Designing a minibinder against a Pyrinomonas phosphatase

A phenylalanine flanked by another phenylalanine and a valine marks a greasy loop on the target, a protein tyrosine/serine phosphatase from Pyrinomonas. The same site holds a leucine, a lysine and several arginines. All structures and outcomes here are computed, with each effect judged by comparing predicted interfaces, and none is measured.

The target sequence is: MRTFRRAAILVLLLCVGSTAQQTTRASAPVANANASVREATHDLPNFARVDEHLYRGAQPTEDGLRKLKAMGIKTVINLRDDDERAARERDLVQALGMRYFNVPMRGLSRPTDEQIARVIALIDAPENWPVFIHCKRGADRTGTVIACYRIARQGWKAKEAIAEAKRFGMSFFVFAMRDYIRDYERRCGQANCVAATSKMATQH

The starting binder sequence is: MSPEIYDKVKKFAISMKDDLIDMIDDNPEDKENIETTVEEFVNDFIKENGLDDSKKGEVLEIVKEIIKEL

The binder has 70 residues, and every residue named below with a higher number belongs to the target. Each design is made from, and compared with, the best so far, called the reference. At first this is the starting binder.

Problem: In the binder's first helix, S15 rests on the target's F172 and M23 on L108 and F173. T37, in the second helix, also meets F173. Describe the predicted binding consequence of S15A/M23P/T37D or two.

Solution: Steep decline. The model finds no convincing way to dock this design, so the reference stands. Proline probably disrupts the helix, and aspartate brings a charge to a greasy surface, but the effects cannot be separated.

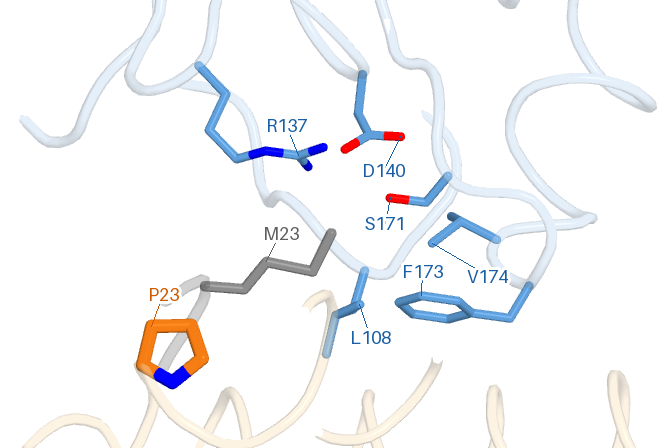
M23P laid onto the earlier pose near L108, F173 and V174, with the old side chain gray, the new one orange and target residues blue. The close-ups each come from a single predicted structure, whose polar contacts are dashed; the text follows the consensus of the predictions, so the two can differ.

Problem: The binder's loop residue N27 hydrogen-bonds to the target's D81, and E29, in the second helix, forms a salt bridge with R106. Could you say whether N27D/E29K is likely to hurt the interaction?

Solution: Yes, it likely hurts, and the reference is kept. D27 sits near the like-charged D81, while K29 only grazes D81 and no longer pairs with R106. Some hydrophobic contacts appear elsewhere, but E32 loses R106, D30 its hydrogen bond to G107, and N33 its contact with L108. Both changes plausibly work against the local charges.

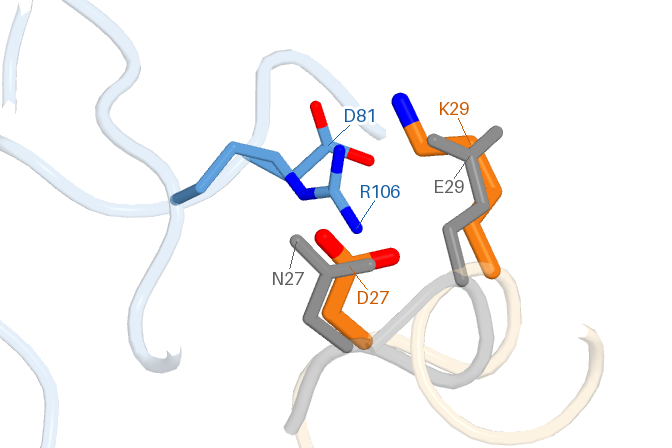
N27D/E29K beside the target's D81 and R106.

Problem: The binder's S15 lies against F172, and I24, further along the first helix, just brushes L108. Does S15N/I24M compromise recognition of the target?

Solution: Yes, predicted recognition is badly compromised, and the design is dropped. N15 still meets F172, while M24 has no lasting contact. New links form, including D19 to S171 and D25 to K136, but L20 leaves F173, D30 loses its hydrogen bond to G107 and E32 parts from R106. Those losses may outweigh the gains, though neither change can be singled out.

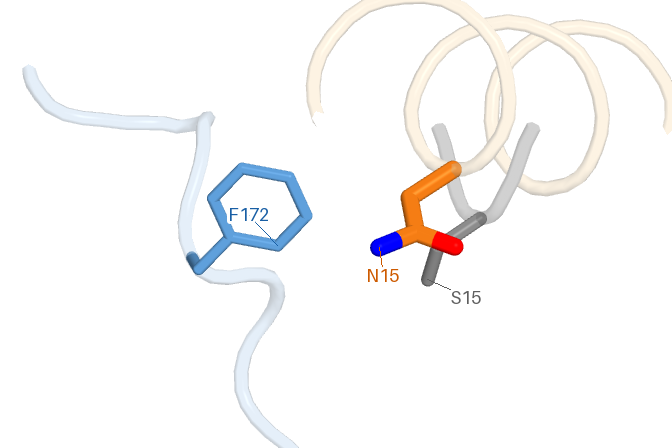
S15N next to the target's F172.

Problem: Besides S15 on F172, the binder has L20 against L108 and F173, and E32 paired with R106. Tag the prediction for S15A/L20V/E32D as better, worse or tie.

Solution: Worse, by a wide margin, so nothing is carried forward. A15 and V20 keep their predecessors' partners, but D32 holds no steady contact. N33 also leaves L108, while D19 gains a hydrogen bond to S171. Aspartate may be too short to reach R106 from here, and valine offers less surface than leucine.

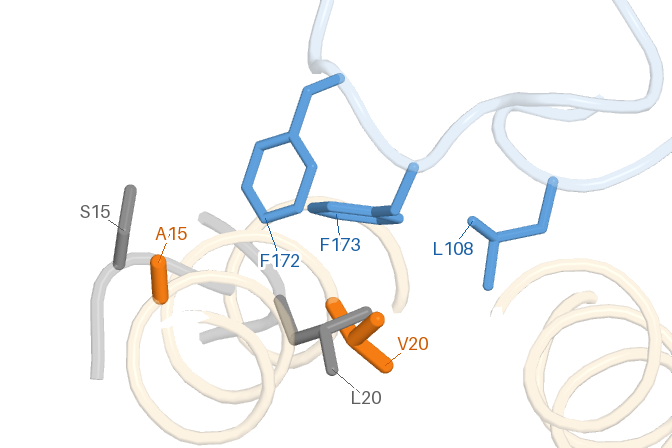
L20V and S15A facing the target's L108, F172 and F173.

Problem: The binder's F12, in the first helix, and F41, in the second, both touch F172, while M16 touches F173. In brief, what does F12W/M16F/F41Y do to predicted binding?

Solution: A large decline. No reliable complex emerges, and the reference stays. All three side chains grow, so together they may crowd the target's loop or the binder's own core.

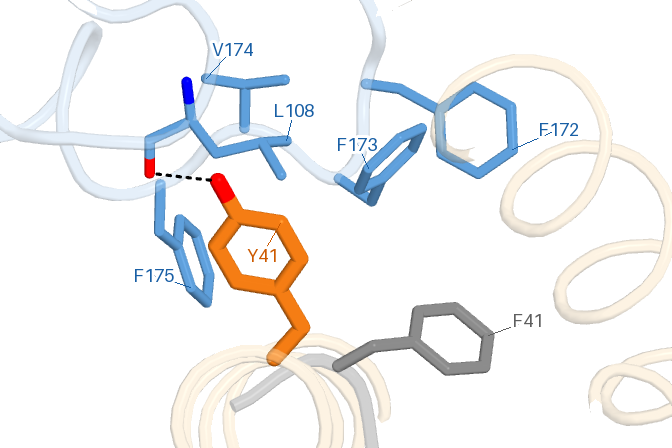
F41Y near the target's L108 and the loop from F172 to F175.

Problem: The binder's D26, late in the first helix, forms salt bridges with R80, R85 and R141, makes a backbone hydrogen bond with R85 and lies against K136. N33 touches L108, and F41 touches F172. Is D26M/N33G/F41L likely to hurt the interaction?

Solution: Yes, it likely hurts a great deal. The design cannot be placed with confidence and is set aside. Methionine cannot balance a cluster of arginines, which makes it the natural suspect, although glycine may also loosen the second helix.

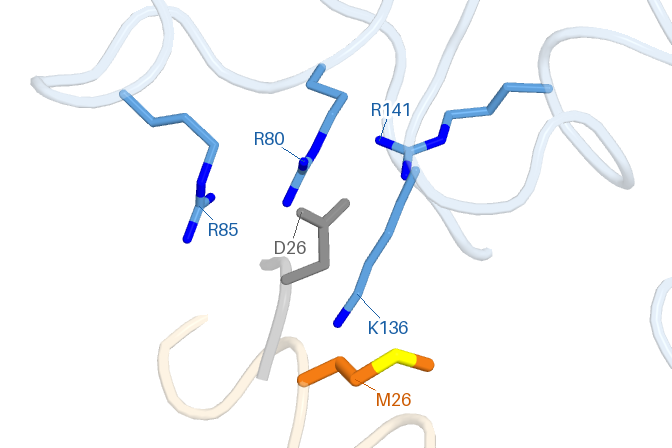
D26M among the target's R80, R85, K136 and R141.

Problem: In the reference, M23 covers L108 and F173, D26 engages the arginine cluster, and E32 pairs with R106. Does M23K/D26V/E32D compromise recognition?

Solution: Yes, severely in the prediction, and the reference holds. No trustworthy pose is found. Removing an acid and adding a lysine probably suits this positively charged site poorly, and the shorter D32 may contribute.

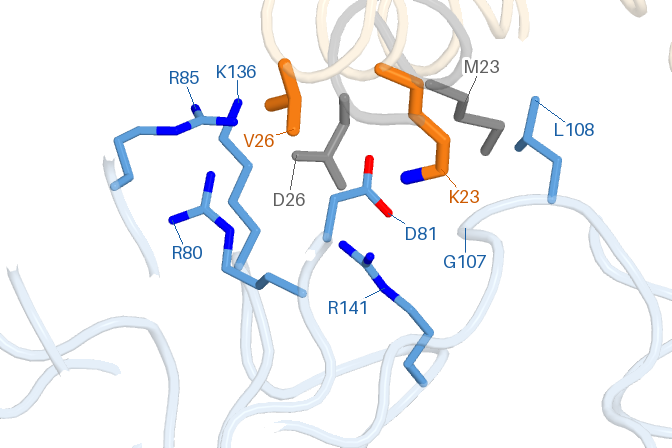
D26V and M23K near the target's R80, R85, L108 and R141.

Problem: The binder's L20 sits on L108 and F173, and D26 faces R80, R85 and R141. Is L20M/D26T predicted to be better, worse or a tie?

Solution: Much worse, with no dependable pose, so it is discarded. Threonine is small and polar but uncharged. Methionine, valine and threonine at position 26 all accompany a lost pose, which suggests that the charge matters, though each comes with other changes.

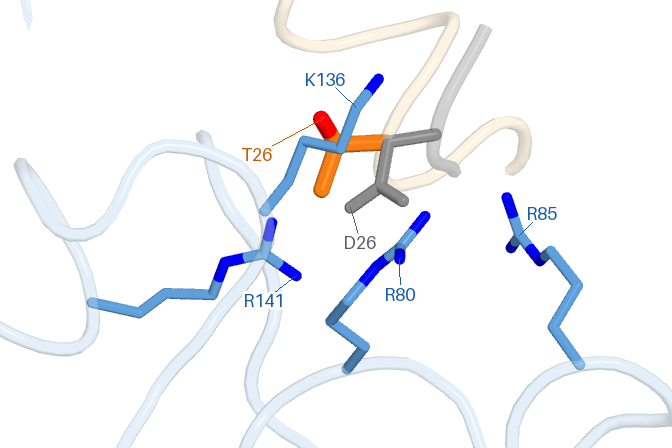
D26T laid onto the earlier pose among the target's R80, R85, K136 and R141.

Problem: The binder's D19, in the first helix, leans on the target's F173. Sum up the predicted binding consequence of D19S.

Solution: Sharp decline, leaving the reference in place. S19 touches L108 and F173, but the binder shifts. F12 and S15 pick up F173 and D22 lies against K136, while L20 and M23 lose F173 and D26 loses its backbone hydrogen bond with R85. Serine may be too small to keep the helix seated.

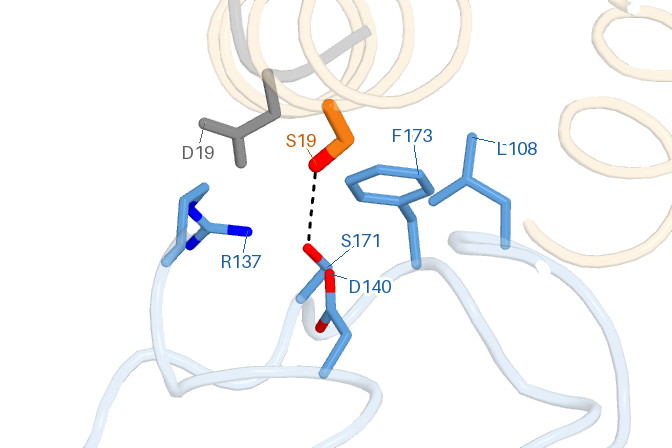
D19S near the target's L108, S171 and F173.

Problem: The binder's D44, in the second helix, rests against the target's F175. Could you tell me whether D44S is likely to hurt the interaction?

Solution: No, it should actually help, and this design becomes the reference. S44 touches the same F175, so the contacts do not explain the gain. A small neutral side chain may simply be easier than a charged one to hold against an aromatic ring.

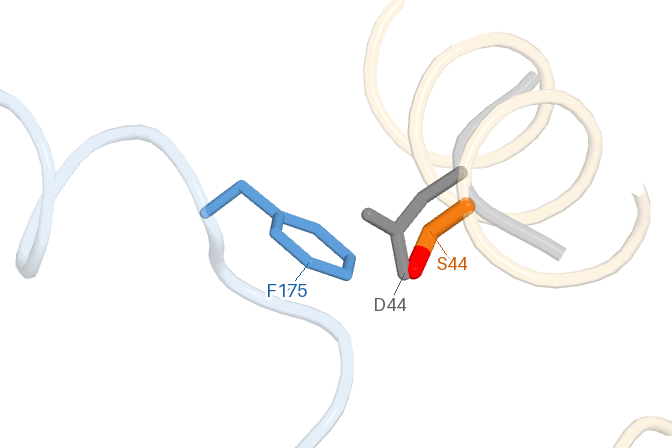
D44S beside the target's F175.

Problem: The binder's D30, in the second helix, lies against G107 and L108 and hydrogen-bonds to their backbone. M23 meets L108 and F173, and E32 pairs with R106. Does M23H/D30W/E32Q compromise recognition?

Solution: Yes, modelled recognition suffers heavily, with no credible pose, and the D44S reference remains. Tryptophan cannot accept hydrogen bonds as aspartate does, glutamine cannot form a salt bridge, and histidine puts a polar ring on a greasy patch. Any of these could be responsible.

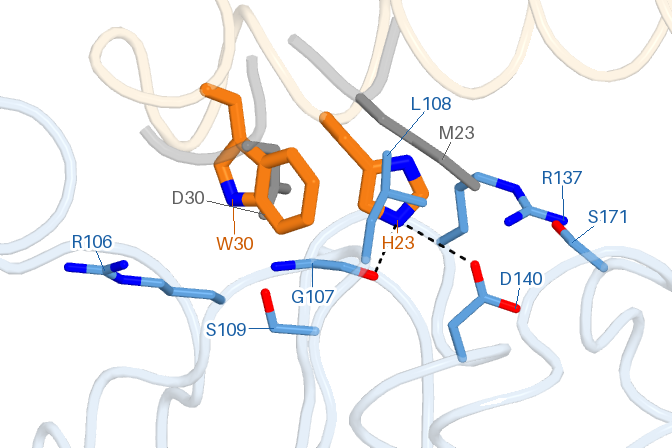
M23H and D30W near the target's R106, G107 and L108.

Problem: The binder's F12 touches F172, M23 touches L108 and F173, and N33, in the second helix, touches L108. Tag the prediction for F12Q/M23V/N33D as better, worse or tie.

Solution: Better, and all three changes join the reference. Q12 still meets F172, V23 keeps only L108, and D33 adds a salt bridge with R106 while staying on L108. F41 gains F175, whereas S15 leaves F172, E29 loses its salt bridge and D30 its hydrogen bond to L108. The new charge pair is a plausible benefit, but the credit belongs to the set.

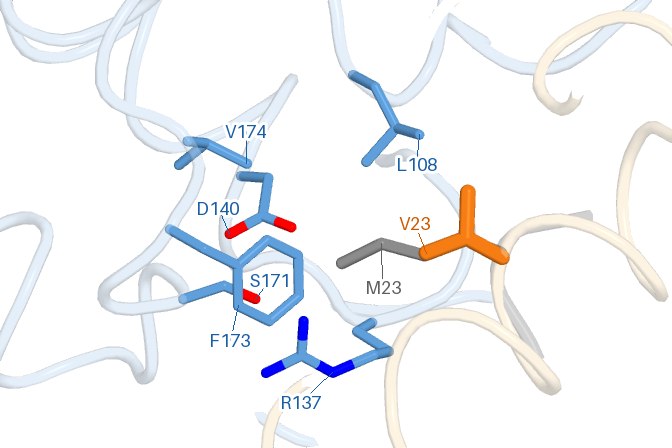
M23V near the target's L108, F173 and V174.

Problem: The binder's D19 lies on F173, and F41 now meets F172 and F175. Describe the predicted binding consequence of D19F/F41L.

Solution: Improvement. Both changes are carried forward. F19 spreads across L108, S171, F173 and V174, and L41 sits on F173 and F175. S15 gains F173 and V23 gains G107, while L20 and T37 let go of F173. A large ring probably fills this greasy patch better than aspartate or serine, although its effect is not separated from that of F41L.

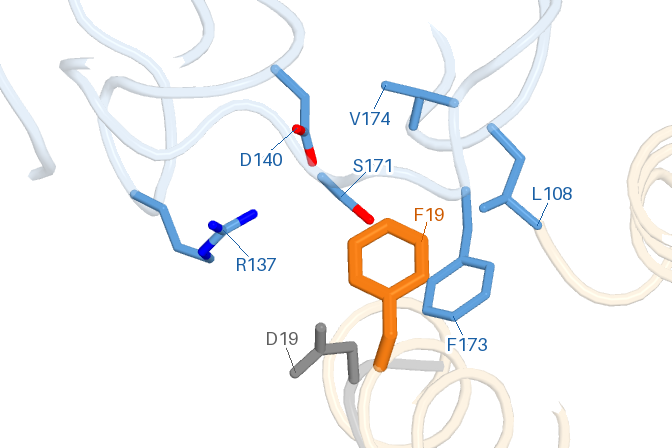
D19F near the target's L108, S171, F173 and V174.

Problem: The binder's V23 nestles against the target's G107 and L108. Is V23Y likely to hurt the interaction?

Solution: Yes, it likely hurts a lot, and valine stays. Y23 touches the same residues, but N27 loses contact with D81. The bulky ring may push the neighboring binder loop away. This fits a position where methionine and valine are accommodated, while designs with proline, lysine or histidine fare poorly.

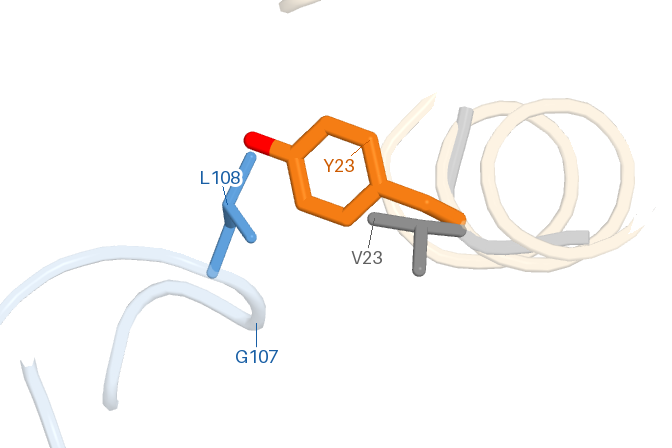
V23Y against the target's G107 and L108.

Problem: The binder's V9, early in the first helix, has no consistent contact with the target. Does V9L compromise recognition?

Solution: No, predicted recognition is essentially unaffected, and the reference is retained. L9 also stays clear of the target, which probably explains why this mild change matters so little.

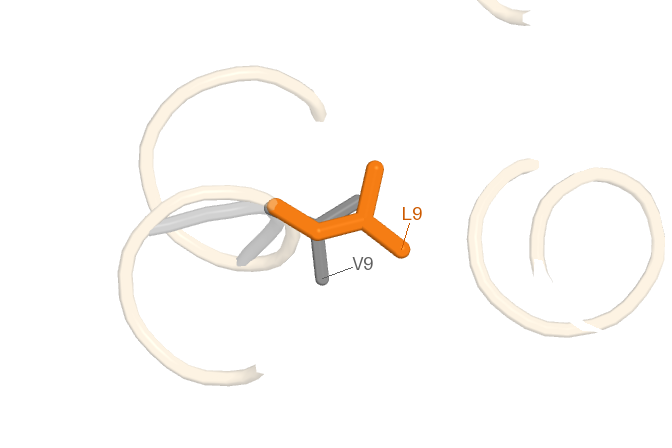
V9L, with no target residue close enough to be drawn.

Problem: The binder's M16, in the first helix, rests on the target's F173. Is M16I predicted to be better, worse or a tie?

Solution: Roughly a tie, so methionine is kept. I16 meets the same ring, suggesting that either medium-sized hydrophobic side chain serves.

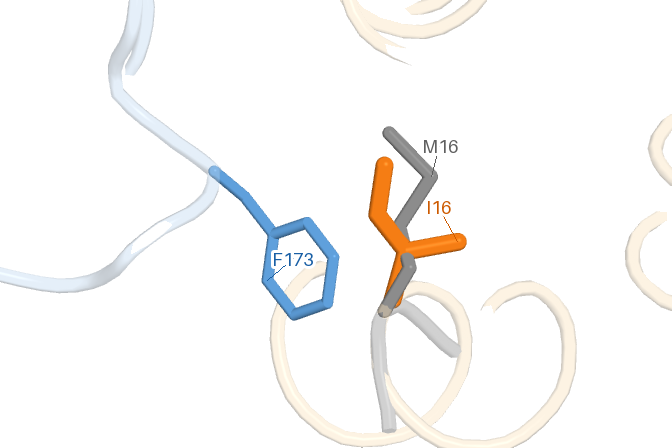
M16I beside the target's F173.

The best design overall is the one that adds D19F/F41L, carrying F12Q/D19F/M23V/N33D/F41L/D44S in all. It is predicted to bind far better than the starting binder, with a confidently modelled interface.

Its sequence is: MSPEIYDKVKKQAISMKDFLIDVIDDNPEDKEDIETTVEELVNSFIKENGLDDSKKGEVLEIVKEIIKEL

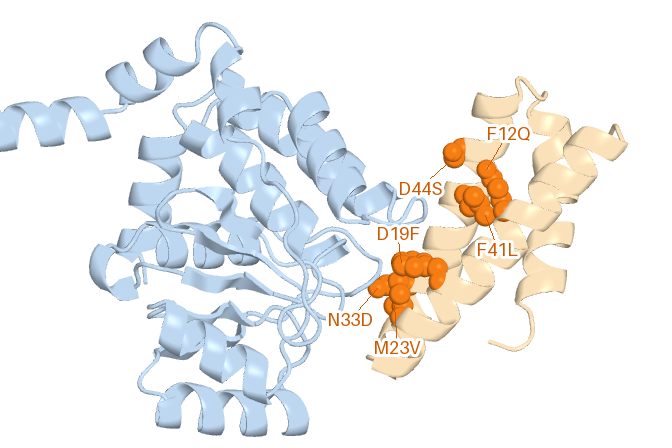
The whole final complex, with the target pale blue, the binder pale orange and side chains that differ from the start as orange spheres.

The predictions favor a binder that meets the target's arginines with acids and its greasy loops with hydrophobic side chains. On the charged side, they favor aspartate at binder position 26 for R80, R85 and R141, and D30, E32 and D33 around R106, with D30 also bonding to the backbone of G107. Neutral N27 suits the spot beside the target's D81.

On the greasy side, they favor a large aromatic residue at binder position 19, covering L108, F173 and V174. Around it belong methionine or isoleucine at 16, leucine at 20 and 41, compact valine at 23, and small, uncharged serine at 44 against F175.

The clearest things to avoid, each tested alone, are serine at 19 and tyrosine at 23. Changes tested in combination also argue against removing the charge at 26, shortening or neutralizing E32, placing an acid at 27 with a lysine at 29, putting proline in the first helix, and enlarging positions 12, 16 and 41 together.